Mutating a nanobody against a bacterial nucleotidyltransferase domain

The target was a bacterial polymerase beta nucleotidyltransferase domain-containing protein: MDAAAHPALARLVALGGQDPDVLAVLLFGSRARGEASPESDIDVCLVLAGEPRSDLERAQKRLDYLAYSDLDVAVFQSLPLHIRSRVLKEGQVLFARDEEALYDVAFRTARAWEGFRHIHRQYLDEVSRG

The starting design was a 118-residue nanobody: QVQLQESGGGLVQAGGSLRLSCAASGYTISNLYTGWYRQAPGKEREFVAAITLSGRPDYADSVKGRFTISRDNAKNTVYLQMNSLKPEDTAVYYCAAVGLVRGLQMYWGQGTQVTVSS

A model of the two together, with the target as the first chain:
Amino acid sequence: MDAAAHPALARLVALGGQDPDVLAVLLFGSRARGEASPESDIDVCLVLAGEPRSDLERAQKRLDYLAYSDLDVAVFQSLPLHIRSRVLKEGQVLFARDEEALYDVAFRTARAWEGFRHIHRQYLDEVSRG
Amino acid sequence: QVQLQESGGGLVQAGGSLRLSCAASGYTISNLYTGWYRQAPGKEREFVAAITLSGRPDYADSVKGRFTISRDNAKNTVYLQMNSLKPEDTAVYYCAAVGLVRGLQMYWGQGTQVTVSS
């Protein structure tokens, strides 16, 4: 909400706005999951634009932004589906290059999550050795 | 604050037609990515149809050719025309939308019952 009160956040938003690979920058506030989760501490989430990218390309983009500030940065397309759904639900959009494209991402994520919810719950219940 | 109100549900014989309406308030419908979901007894909520901000429709395979989604910006309303209804279409139908209000989450209506009898 108030990026001006957080200079590091304002700088990340500005960097994202100048980066044609970035469709949107979301603020994802403190996350309280009832149990351990590797995605519970995301501060900023980058939604990347355009063509599918390799895991390496997404990781490099994340590292570029991490080098720029102390904020924790995630790439949306690298997150598990249930976390992507939560980021969209709970996150605040600080920048969007193309609102219709972002709404497409949000709607398709929600659509996929609705179709996957029972499988995801069952998988979590079976959290045993891989 | 986005509010969605469905109407037009009811009891209809197999092969019949119904037209559902989803009236939006608190936001302009042309700024919402709007669609329909349905939930039959004992099942998860499933996607039916959606219309993009630019007006492009998308449909679940099970309803293609039978259902048509449309939007009337002047009435701030999205419609679902349901033809050739089957007993399998029996469900509570929910209007759903995404818009930049407070985050990017689905907003849901209260639902309207559609019952198709054989």

No binder here was made or assayed; every structure and binding effect was computed. Numbering runs sequentially along each chain, not by an antibody scheme, and all mutations are in the binder.

The nanobody lay against the target helix bearing Glu100, Tyr103, Phe107 and Arg111, meeting it with all three CDRs and framework Phe47. CDR3 also reached target Leu88, Lys89 and Val93. This design was the first incumbent, the running best against which each candidate was compared.

1. The first candidate combined S54G, G103N, L104F and Q105N. Ser54 had hydrogen-bonded to target Glu100, Gly103 had grazed target Leu88, Lys89 and Gly91, Leu104 had nestled against target Leu88, Val93, Leu102 and Tyr103, and Gln105 had rested on target Lys89. Predicted binding worsened. No reliable pose emerged, and no single mutation could be blamed.

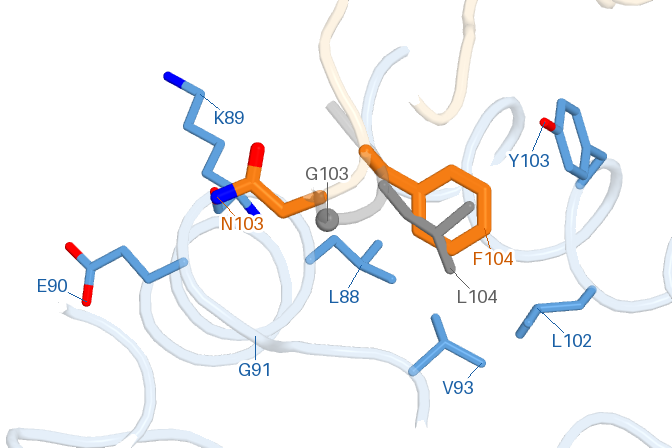
L104F and G103N near target Leu88, Lys89, Val93 and Tyr103, with old side chains gray, new ones orange and target residues blue. These views use one predicted model apiece and draw its polar contacts as dashes; the discussion ignores those that don't recur across predictions.

2. L104W replaced the CDR3 leucine that sat in that hydrophobic patch and made a backbone hydrogen bond with target Leu88. The variant showed poorer predicted binding. It could not be placed confidently; the bulky indole may have been hard to accommodate.

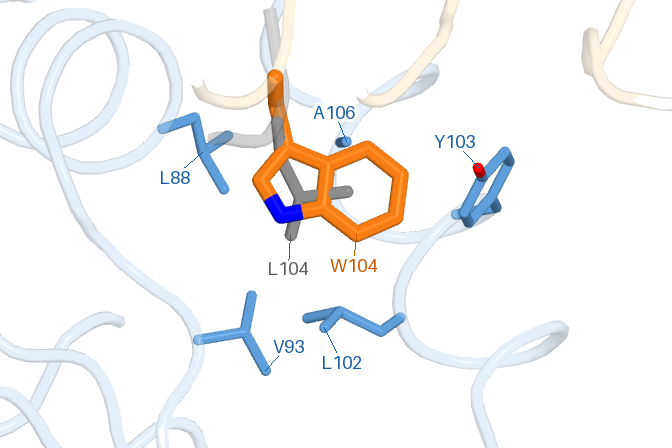
L104W beside target Leu88, Val93, Leu102 and Tyr103.

3. G103N alone added an amide where glycine had brushed target Leu88, Lys89 and Gly91. Modelled binding went up, and this candidate became the incumbent. Asn103 made the same faint contacts, which left the gain unexplained, though replacing glycine may have steadied the loop.

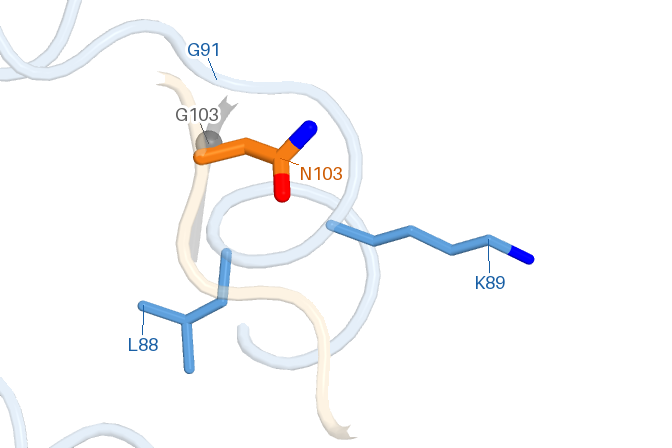
G103N beside target Leu88, Lys89 and Gly91.

4. Y33I, L53V, A96V and M106Y came together. Tyr33 had lain against target Tyr103, Asp104 and Phe107, hydrogen-bonding to the aspartate. Leu53 had touched target Glu100 and Tyr103, Ala96 had skimmed target Phe107, and Met106 had met target Phe107 and Ala110. Predicted binding worsened sharply, with no dependable pose. Reshaping so many contacts along one helix probably spoiled the fit.

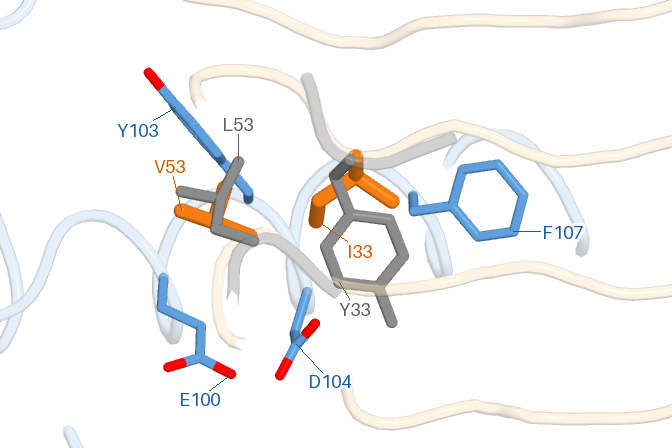
Y33I and L53V near target Glu100, Tyr103, Asp104 and Phe107.

5. This candidate carried T52V, D58K, G99L and N103K. Thr52 had hydrogen-bonded to target Glu100, and Asp58 had formed salt bridges with target Arg108 and Arg111. Gly99 had lightly touched target Tyr103, and Asn103 the stretch around target Lys89. The variant showed much poorer computed binding and no trustworthy pose. Placing lysines near positive target residues was a plausible cause, as was losing the threonine hydroxyl.

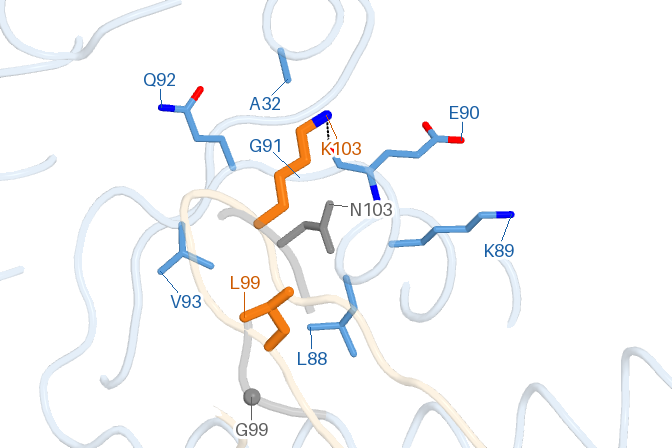
N103K and G99L, with target Leu88 through Val93.

6. V98L lengthened a CDR3 side chain that rested on target Phe107. Predicted binding went down. Leu98 kept that contact and added target Ala106, so the contacts did not account for the loss.

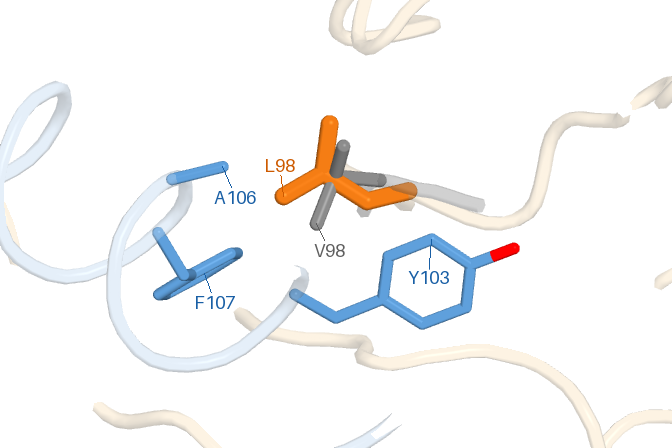
V98L beside target Tyr103, Ala106 and Phe107.

7. L104F alone put a ring where leucine had contacted target Leu88, Val93, Leu102, Tyr103 and Ala106. Modelled binding worsened. The pose was uncertain, suggesting that this version of the loop could not seat the stiffer side chain.

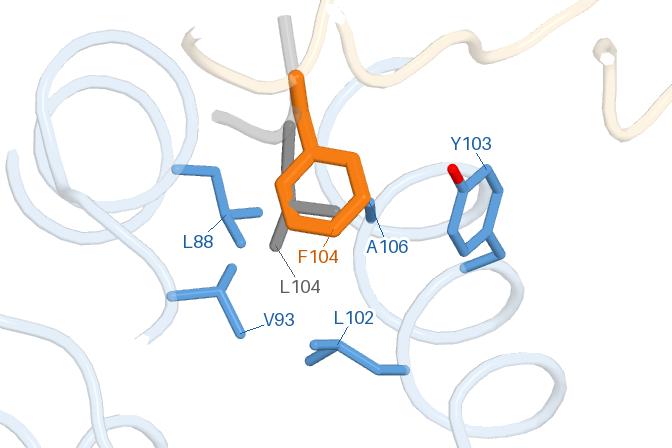
L104F among target Leu88, Val93, Leu102, Tyr103 and Ala106.

8. Y33F removed the hydroxyl from the CDR1 tyrosine that hydrogen-bonded to target Asp104. The variant showed poorer predicted binding. The ring still lay against target Tyr103, Asp104 and Phe107, but that bond vanished, as did one from the binder's Ser54 backbone to target Glu100. The hydroxyl probably helped hold the binder against these acidic residues.

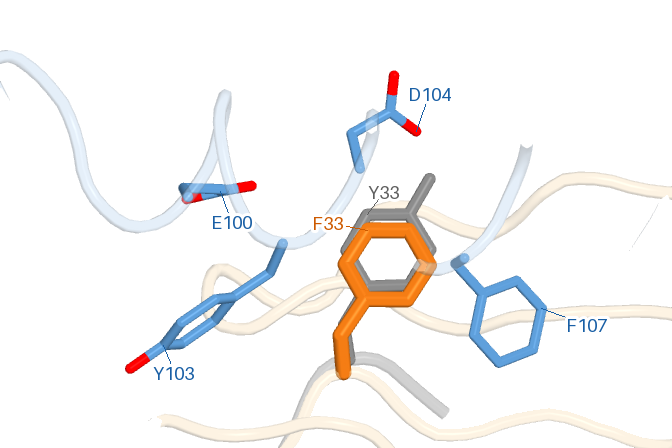
Y33F near target Glu100, Tyr103, Asp104 and Phe107.

9. Q105N shortened an amide side chain that, in the incumbent, only grazed target Leu88 and Lys89. Computed binding went up, and the mutation was kept. Asn105 settled against target Lys89 and formed a backbone hydrogen bond with target Leu88, while binder Glu44 gained a hydrogen bond to target His118. The shorter side chain may have let the loop sit closer.

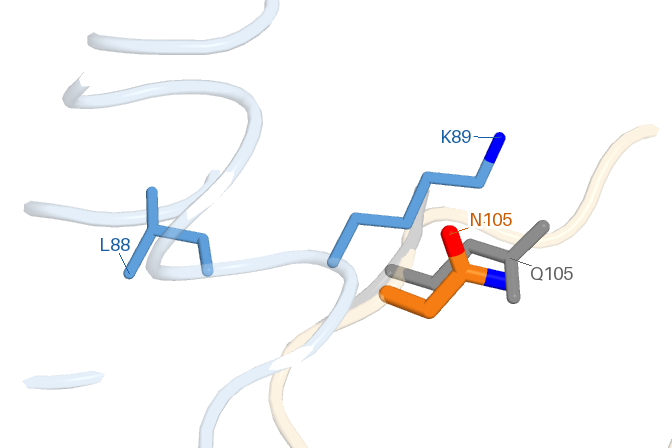
Q105N beside target Leu88 and Lys89.

10. G35A added a methyl group where glycine had scarcely reached target Phe107. Predicted binding worsened greatly. Ala35 pressed on that ring, and binder Asn103 and Met106 gained contacts with target Lys89 and Ala110, respectively. However, the hydrogen bonds from binder Glu44 and the Ser54 backbone were lost, along with binder Val98's contact with target Tyr103. In this setting, the methyl may have nudged the binder out of register.

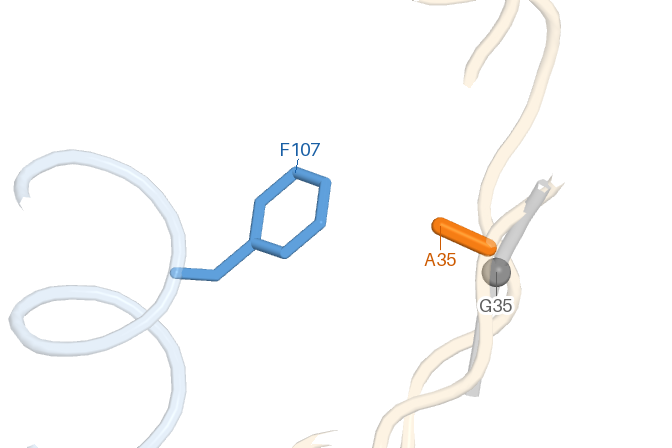
G35A beside target Phe107.

11. D58S removed the CDR2 carboxylate that paired with target Arg111. The variant showed far poorer predicted binding and lacked a credible pose. Together with the earlier candidate containing D58K, this suggested that the negative charge anchored the binder.

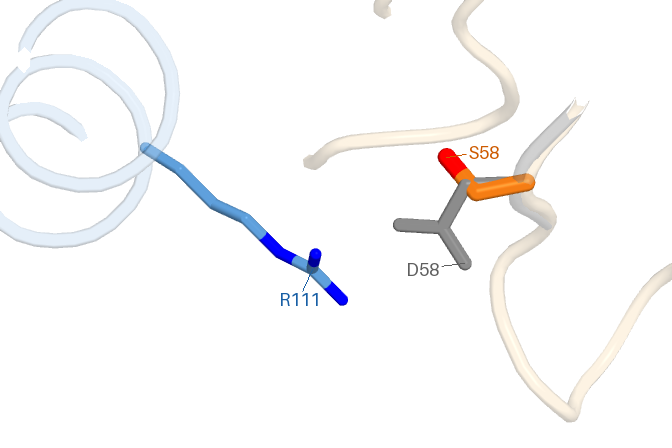
D58S near target Arg111, with the variant laid onto the earlier design's pose.

12. L104F was tried on the incumbent that now included Asn105, where Leu104 still touched target Leu88, Val93, Leu102 and Tyr103. Modelled binding went down steeply. Again no reliable pose was found, so Q105N had apparently not made room for the ring.

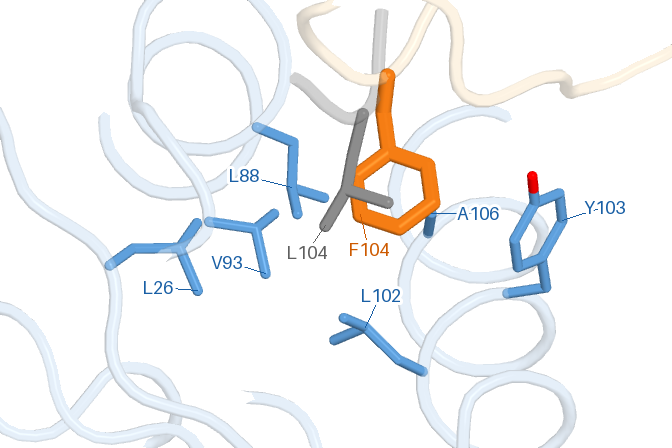
L104F with target Leu26, Leu88, Val93, Leu102 and Tyr103.

13. G35A, V98L, G99L and L104F were combined. Gly35 had skimmed target Phe107, Val98 had rested on target Tyr103, Gly99 had brushed that tyrosine, and Leu104 had occupied its hydrophobic patch. Predicted binding improved, and all four mutations passed into the incumbent. Ala35 met target Phe107, Leu98 spanned target Tyr103, Ala106 and Phe107, and Leu99 remained peripheral. Phe104 kept the backbone bond to target Leu88 and lay against target Leu88, Leu102, Tyr103 and Ala106. Binder Arg56 gained salt bridges with target Glu100 and Asp104, and binder Arg102 hydrogen-bonded to target Gln92. Binder Glu44 and Asn105 lost their hydrogen bonds, and binder Tyr37 lost contact with target Arg111. Three of these mutations had each lowered predicted binding alone, so they probably depended on one another or on Leu99, which was never tried singly.

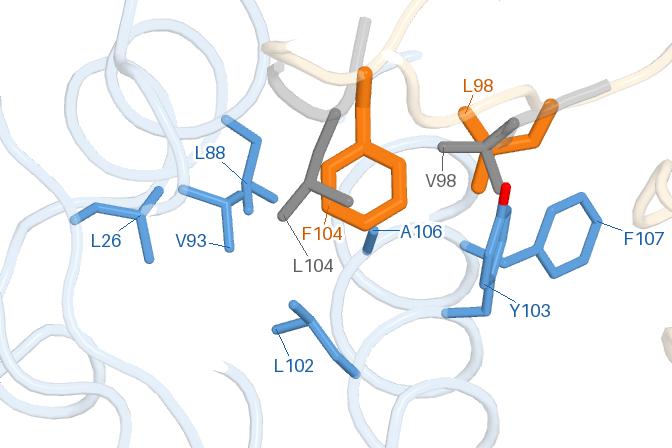
L104F and V98L near target Leu88, Leu102, Tyr103, Ala106 and Phe107.

14. T52S took a methyl group from the threonine that both touched and hydrogen-bonded to target Glu100. The variant showed better predicted binding and became the incumbent. Ser52 kept the hydrogen bond without the packing, and binder Arg102 settled against target Gln92. The hydroxyl appeared to be the useful part, while the methyl may have crowded the glutamate.

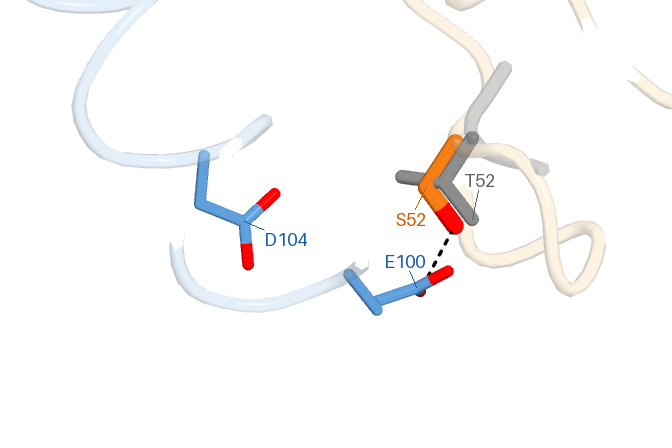
T52S near target Glu100 and Asp104.

15. L100V shortened a CDR3 leucine that lay against target Val93, Glu99 and Tyr103, its backbone hydrogen-bonding to the tyrosine. Computed binding went down markedly, leaving no dependable pose. The beta-branched valine may have lacked the reach or distorted the loop.

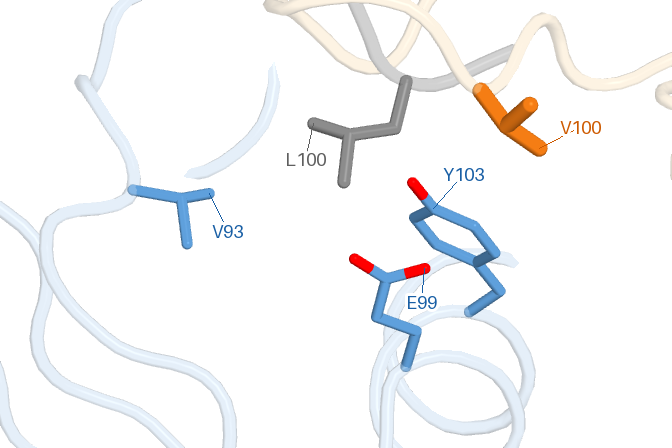
L100V beside target Val93, Glu99 and Tyr103.

The best design was candidate 14, carrying G35A, T52S, V98L, G99L, G103N, Q105N and L104F. Its interface was modelled confidently, and its predicted binding far exceeded that of the start.

Final sequence: QVQLQESGGGLVQAGGSLRLSCAASGYTISNLYTAWYRQAPGKEREFVAAISLSGRPDYADSVKGRFTISRDNAKNTVYLQMNSLKPEDTAVYYCAALLLVRNFNMYWGQGTQVTVSS

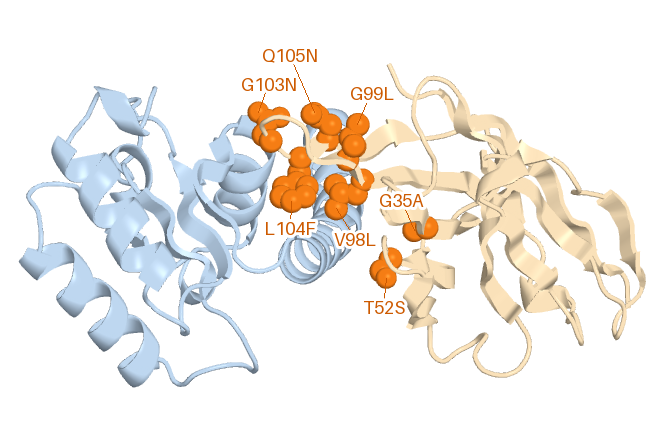
The whole final complex, with the target pale blue, the binder pale orange and side chains differing from the start as orange spheres.

For this target, the predictions favored hydrophobic cover over its Tyr103 and Phe107, supplied chiefly by binder Tyr33, Phe47, Leu98 and Leu100. Around that core, they favored complementary polar groups: binder Asp58 opposite target Arg111, and binder Tyr33, Ser52, Ser54 and Arg56 facing target Glu100 and Asp104. Near target Leu88 and Lys89, they favored asparagines at binder positions 103 and 105, flanking a hydrophobic residue at 104 whose backbone bonded to Leu88.

They disfavored removing the binder's Asp58 charge or Tyr33 hydroxyl, shortening its Leu100, or placing tryptophan at its position 104. Added bulk at binder positions 35, 98 and 104 was disfavored singly, and was favored only when introduced together alongside G99L.